# A nanobody against a PAS domain from Allisonella

The surface our nanobody covers is made of beta strands and their adjoining loops, with aromatic and aliphatic side chains lying among polar ones. It belongs to a PAS domain-containing protein from Allisonella.

Here is the target: MPAALVICEANYQGRILFANQDAEQLYGCKDTSSPWMGKRWVDMIAPEEIPRVLAAIKTYRNRHGTKDMNGEYPGPRRPISLHLIKADGSRRKVNTLGRIVYNQHYGKIMFVLMFES

And here is the starting nanobody: QVQLVESGGGVVQAGGSLRLSCAASGSTSNIKRVAWYRQAPGNVRRLVAAILVQLGELNYEDSVRGRFTISRDNAENTVSLQMNSLKPEDTAIYYCNVEQANIRRMTLIESWGQGTQVTVSS

Predicted starting complex, target first:
């Protein structure tokens, strides 16, 4: 079963580091090698929802910024509903599950699974 | 998980060139980052060059910038390192490295090749 996945830096203006084909379809991107060049996660969601999502990320990072005994952060908790801004400007409602992990090259990063509602 | 096989290593005179190749097989989906690392005798393994696949962002160790070029052929699942103007200090075992996203576990998986020796003689 394919699932839409985005990986981004776990901060307020984090860059999108990876998006799989299913995530590209949700955004309406038709590309290729670098569809995400220069994009940040805040660029991809409805602007009025950014404060709520930022608050949720900050709370999650504060609660789950402590690694477990295997050096990993805790797993996903609850879906967060938000609207993606598609390439054509229309909106798509998705539920998201995020998990913060540490990456030696990019620091704290967030895996975000997305599902259409 | 991918399986990685390096090739192209060997002995070359200072100032010469080599092209390393890394063939990826097996589960090649969701590759986020590809890279070459090297390990000189008595030292830790260090990054030489990397590509963040979807962004196309390139990262080079300062000592190789302008001399080495990393590239990827998505159609053939290969990663290459063109090494020009080789110096004796480039002598090392060169390793291919891939990071993949594991969607179910929501984590990153690293895979490594077994390495190929590059020796640059004076």
């Amino acid at each position: 079963m394919p699932a839409a996945l985005v990986i981004c830096e776990a901060n307020y203006q984090g860059r999108i580091l990876f998006a799989n084909q299913d995530a590209e379809q949700l955004y309406g991107c038709k590309d290729t090698s670098s569809p995400w060049m220069g994009k940040r996660w805040v660029d991809m969601i409805a602007p009025e929802e950014i404060p709520r999502v930022l608050a949720a990320i900050k709370t999650y990072r504060n609660r789950h910024g402590t690694k477990d005994m295997n050096g990993e952060y805790p797993g996903p908790r609850r879906p967060i509903s938000l609207h993606l801004i598609k390439a054509d400007g229309s909106r798509r409602k998705v539920n998201t599950l995020g998990r913060i992990v540490y990456n030696q090259h990019y620091g704290k990063i967030m895996f975000v699974l997305m599902f259409e509602s | 998980q991918v399986q990685l096989v390096e090739s192209g290593g060997g002995v070359v005179q200072a100032g010469g060139s080599l092209r390393l190749s890394c063939a990826a097989s097996g589960s090649t989906s969701n590759i986020k980052r590809v890279a070459w690392y090297r390990q000189a005798p008595g030292n830790v393994r260090r990054l030489v060059a990397a590509i963040l696949v979807q962004l196309g962002e390139l990262n080079y160790e300062d000592s190789v910038r302008g001399r080495f070029t990393i590239s990827r052929d998505n159609a053939e699942n290969t990663v290459s390192l063109q090494m020009n103007s080789l110096k004796p200090e480039d002598t090392a075992i060169y390793y291919c490295n891939v990071e993949q996203a594991n969607i179910r576990r929501m984590t990153l998986i690293e895979s490594w090749g077994q390495g190929t020796q590059v020796t640059v003689s004076s």

The structures and effects on binding we discuss come from prediction, so take them as plausible estimates that no experiment has tested. Numbering runs sequentially along each chain and follows no antibody scheme. Mutations are always in the nanobody, and each trial is compared with the best design so far, which we call the reference.

## CDR3 on the target's strands

In trial 1 we make Met106Phe and Thr107Glu in CDR3, and the pair is predicted to be beneficial. Like the methionine, Phe106 rests against the target's Arg99, Phe111 and Leu113. It gives up contacts with Pro76, Gly98 and the backbone of Arg99, but reaches Tyr73. A rigid ring plausibly suits this partly aromatic patch, while position 107 only grazes the target before and after. Both mutations enter the reference.

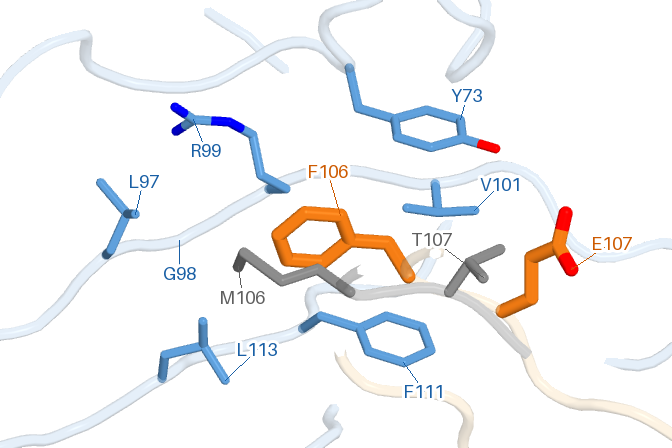
Met106Phe and Thr107Glu near the target's Tyr73, Arg99, Phe111 and Leu113, with old side chains gray, new ones orange and target residues blue. In every panel, a dashed line is a polar contact in that particular model; the text follows the consensus of the predictions, so the two can differ.

## The surface around the target's Phe18 and Met37

Trial 2 combines Asn30Trp in CDR1 with Gln54Lys and Leu55Asn in CDR2, and is expected to hurt badly. The original residues hydrogen-bond to the target's Asn20, lie against Phe18 and Ala19, and touch Met37, respectively. The mutant cannot be placed reliably on the target, so we cannot say which change is responsible.

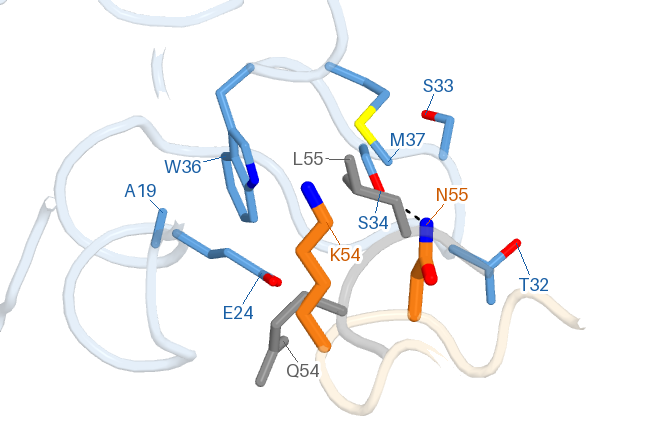
Gln54Lys and Leu55Asn with the target's Ala19, Trp36 and Met37.

Leu55Tyr and Ile103Thr, in trial 3, are computed to be unfavorable. Tyrosine keeps leucine's contact with the target's Met37. In CDR3, threonine still meets the target's Leu5 and Leu113 but loses Ala3, suggesting that a smaller, more polar residue covers this greasy patch less well.

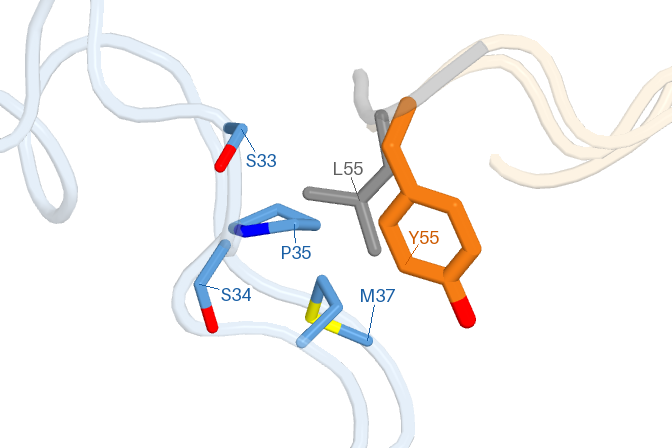
Leu55Tyr beside the target's Ser34, Pro35 and Met37.

Trial 4 brings Ile31Val, Lys32Ile and Phe106Tyr, a set the calculation strongly disfavors. Position 31 remains peripheral. Ile32 keeps the target's Phe18 but loses lysine's contact with Leu17 and hydrogen bond to Tyr106. The new tyrosine in CDR3 no longer reaches the target's Leu113, and neither does our Ile103. Its hydroxyl may be unwelcome among nonpolar groups, though it is not tested alone.

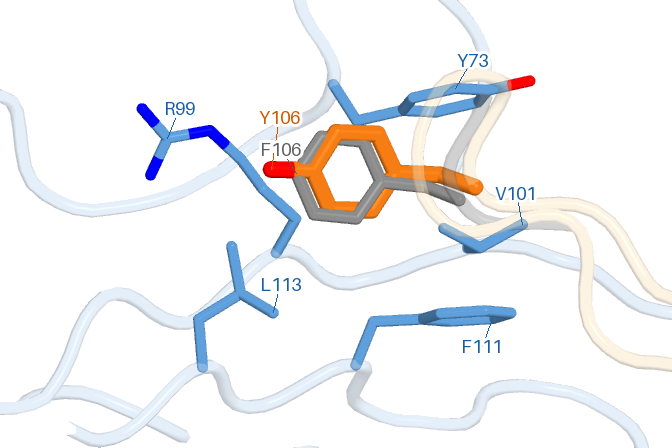
Phe106Tyr among the target's Tyr73, Arg99, Phe111 and Leu113.

Trial 5 joins Asn30Ser, Lys32Ile and Leu108Ile, and the result is superior by the score. Ser30 trades a hydrogen bond to the target's Asn20 for contact with Phe18, which Ile32 also covers. Ile108 keeps the target's Tyr106 and Ile109 while releasing Ile7 and Phe111.

Elsewhere, our Gln54 bonds to the backbone of the target's Ala19, Glu57 forms a salt bridge with its Arg15, and Glu99 bonds to its His105, so the loops may be seating better overall. This becomes the reference, which suggests that Lys32Ile alone does not explain trial 4.

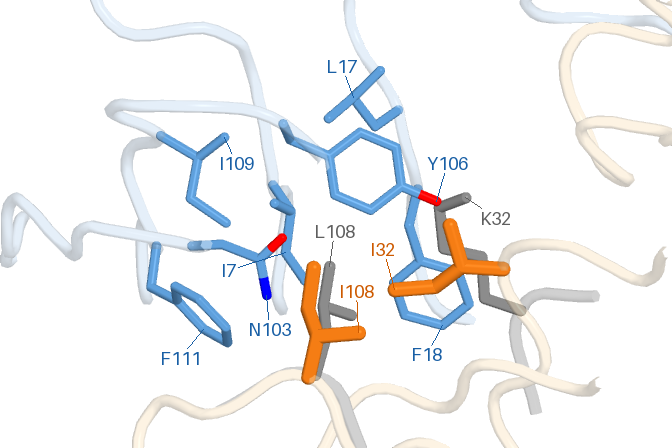
Leu108Ile and Lys32Ile with the target's Ile7, Phe18, Tyr106 and Ile109.

## The interface from the target's Arg15 to its strands

Leu52Arg, Glu99Gln and Glu107Gly make up trial 6, which is predicted to be highly deleterious. Arg52 retains contact with the target's Tyr106 but puts positive charge near Arg15. Gln99 keeps the hydrogen bond to the target's Tyr106 and loses the one to His105, while Gly107 removes a side chain that was hardly engaged. Repulsion and the missing carboxylate are both plausible costs.

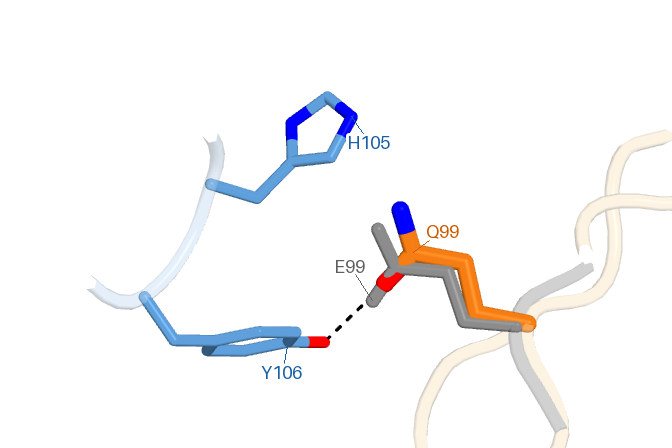
Glu99Gln next to the target's His105 and Tyr106.

In trial 7, Ile31Glu, Leu55Lys and Arg105Leu together are inferior by the score. Positions 31 and 105 stay at the margin. Leu55 only skims the target around Arg15 and Met37, and lysine brings a like charge toward Arg15 with no compensating bond. Our Ser30 also slips off the target's Phe18.

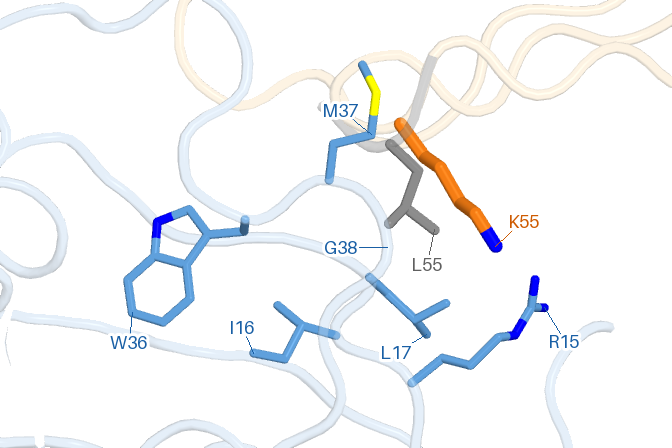
Lys replacing Leu55 near the target's Arg15, Ile16, Leu17 and Met37.

Trial 8, Ile32Val with Ile103Pro, is expected to hurt. Valine still touches the target's Phe18, but proline keeps only Leu5 of the patch formed by Ala3, Leu5 and Leu113. As with threonine, the lost coverage is a likely cost, and proline also constrains the loop's backbone.

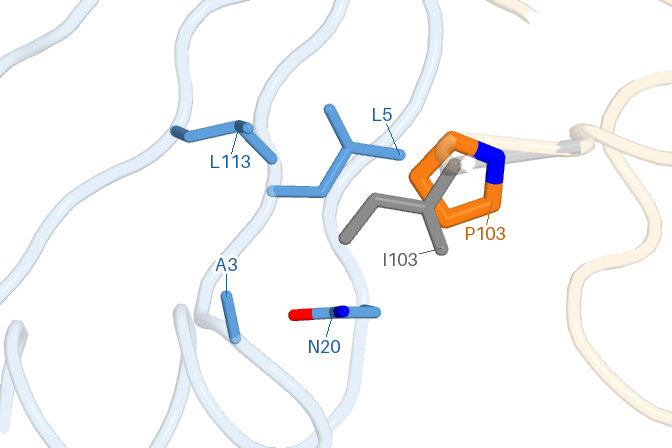
Ile103Pro with the target's Ala3, Leu5 and Leu113.

For trial 9 we make Leu52Ile and Leu55Arg in CDR2, and the calculation favors them. Position 52 loosens its contact with the target's Tyr106. Where leucine merely brushed the surface, Arg55 lies along the target's Arg15, Ile16 and Leu17 and hydrogen-bonds to the backbone of Ile16 and Lys39. Its flat guanidinium group can bridge backbone oxygens, which may repay the charge repulsion in a way lysine does not. We carry both mutations forward.

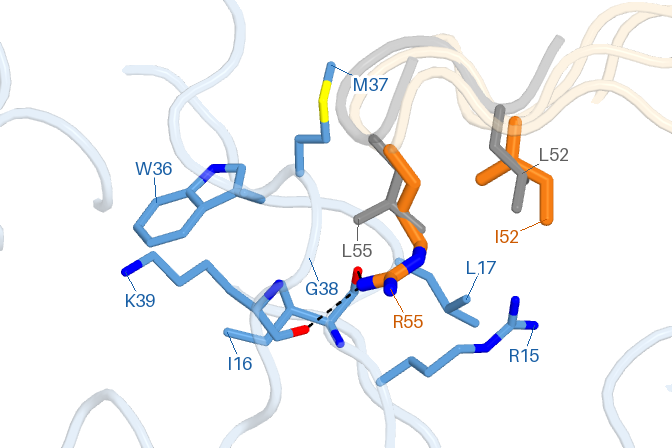
Leu55Arg and Leu52Ile with the target's Arg15, Ile16, Leu17 and Lys39.

Trial 10 pairs Ile52Leu with Arg105Leu and is predicted to be neutral, so the reference stands. Neither position makes much contact before or after. Since restoring Leu52 carries no evident cost here, Arg55 probably accounts for the previous gain.

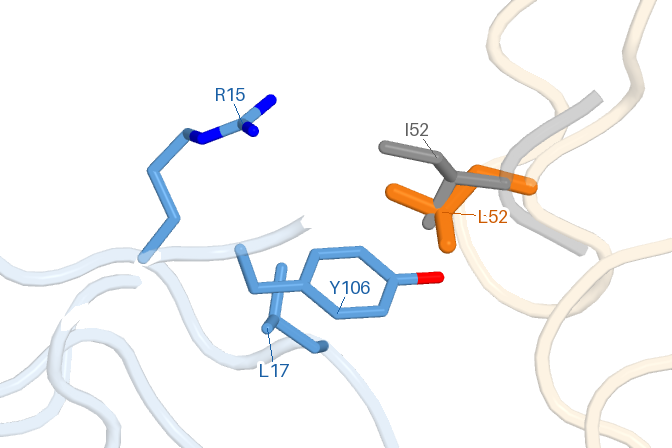
Ile52Leu near the target's Arg15, Leu17 and Tyr106.

## CDR1 and the neighboring loops

Trial 11 introduces Ser30Asn, Arg33Ser and Glu99Gln, which are computed to be very unfavorable. Asn30 stays on the target's Phe18, and Ser33 gains a hydrogen bond to Tyr106, which arginine only approached. Gln99, however, loses glutamate's bonds to the target's His105 and Tyr106. With trial 6, this hints that the carboxylate anchors CDR3 to that loop.

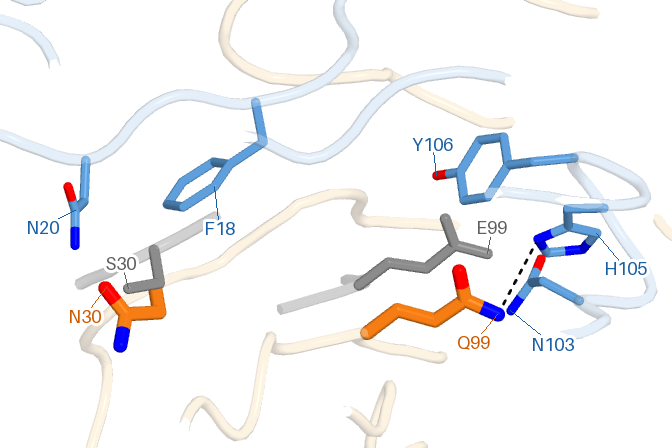
Glu99Gln and Ser30Asn with the target's Phe18, Asn20, His105 and Tyr106.

Ile32Phe and Arg55Leu, in trial 12, are far inferior by the score. Phe32 extends beyond the target's Phe18 to Ile7, Leu17 and Tyr106. But leucine cannot reproduce arginine's hydrogen bonds to the target backbone and sits only loosely there, a loss the larger ring apparently cannot offset.

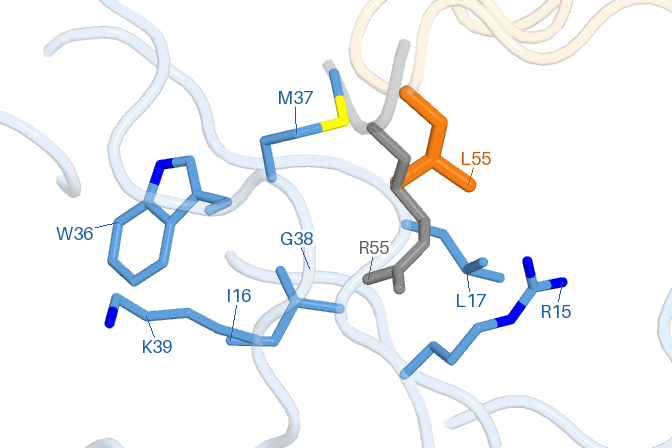
Arg55Leu beside the target's Arg15, Ile16, Leu17 and Lys39.

Trial 13 combines Ser30Asn with Arg55Leu and is expected to hurt severely. Position 30 keeps its contact with the target's Phe18, while the backbone bonds from position 55 vanish again, as does the bond from our Gln54 to the target's Ala19. This further implicates Arg55, although Asn30 may share the blame.

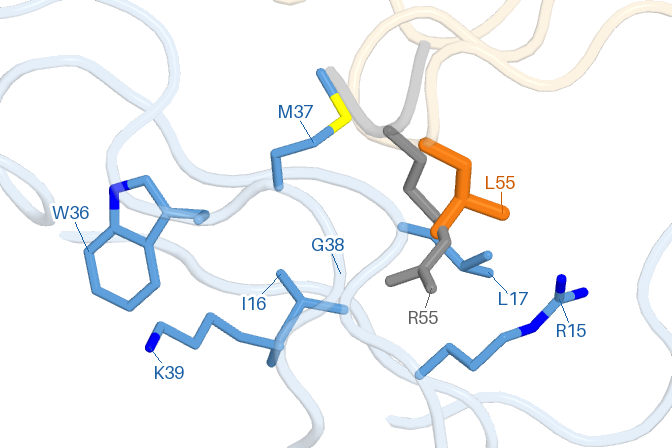
Arg55Leu with the target's Ile16, Leu17, Met37 and Lys39.

In trial 14, Arg33Leu and Ile103Trp are heavily disfavored by the calculation. Arg33 lies loosely by the target's His105 and Tyr106, and Ile103 covers Ala3, Leu5 and Leu113. Tryptophan might be too bulky, but with no trustworthy model of this complex, contacts cannot tell us.

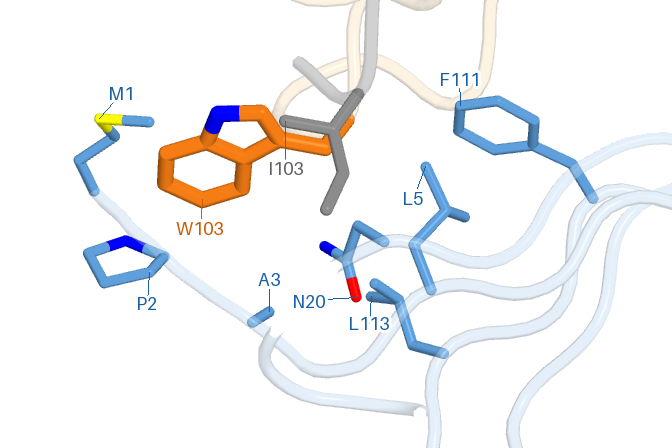
Ile103Trp near the target's Ala3, Leu5 and Leu113.

Trial 15 makes Ile32Phe, Ile52Leu and Ile108Leu, and the net effect is predicted to be neutral. Phe32 again spreads across the target's Ile7, Leu17, Phe18 and Tyr106. Leu52 meets its Tyr106, and Leu108 shifts from Tyr106 and Ile109 to Asn103 and Phe111. Meanwhile, our Arg55 loses its bond to the target's Lys39 and our Glu99 its bond to His105, perhaps cancelling the extra packing. We keep the reference.

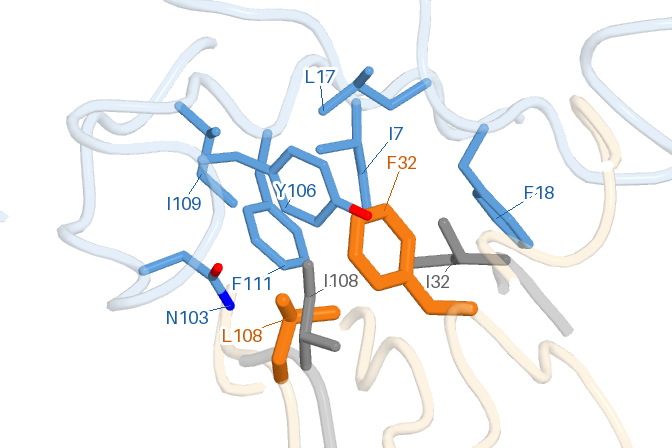
Ile32Phe and Ile108Leu with the target's Ile7, Phe18, Tyr106 and Phe111.

Trial 16 changes CDR1 with Ser30Asn, Ile31Leu and Arg33Leu, and is computed to be strongly unfavorable. Of the original residues, only Ser30 sits firmly against the target, at Phe18. The mutant's placement is too uncertain to interpret, though it shares Arg33Leu with trial 14, where the same thing happens.

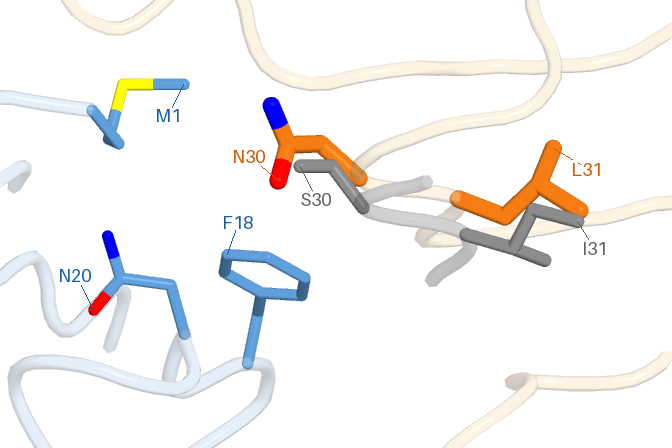
Ser30Asn and Ile31Leu near the target's Phe18 and Asn20.

## What this surface asks of a binder

The best design is the one from trial 9, carrying Asn30Ser, Lys32Ile, Leu52Ile, Leu55Arg, Met106Phe, Thr107Glu and Leu108Ile. It is far superior to the start by the score, and its interface is predicted with confidence.

Its sequence is: QVQLVESGGGVVQAGGSLRLSCAASGSTSSIIRVAWYRQAPGNVRRLVAAIIVQRGELNYEDSVRGRFTISRDNAENTVSLQMNSLKPEDTAIYYCNVEQANIRRFEIIESWGQGTQVTVSS

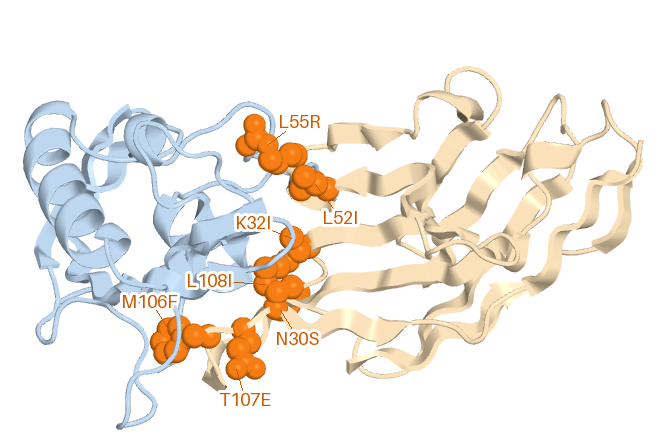
The whole final complex, with the target pale blue, the nanobody pale orange and the side chains that differ from the start as orange spheres.

The predictions favor nonpolar cover on the target's strands: Phe106 against Tyr73, Arg99, Phe111 and Leu113, Ile103 over Ala3, Leu5 and Leu113, and a hydrophobic residue at 32 beside a small Ser30 on Phe18. Around these they favor specific polar anchors. Arg55 and Gln54 bond to the target's backbone, Glu57 pairs with its Arg15, and Glu99 holds its His105 and Tyr106. Positions 52 and 108 appear to accept either leucine or isoleucine.

Because mutations come in groups, the cautions are inferences. The predictions argue against shrinking or greatly enlarging Ile103, adding a hydroxyl to Phe106, neutralizing Glu99, or replacing Arg33, Arg55 or Ser30. Positive charge near the target's Arg15 appears worthwhile only when the side chain also packs and forms hydrogen bonds there.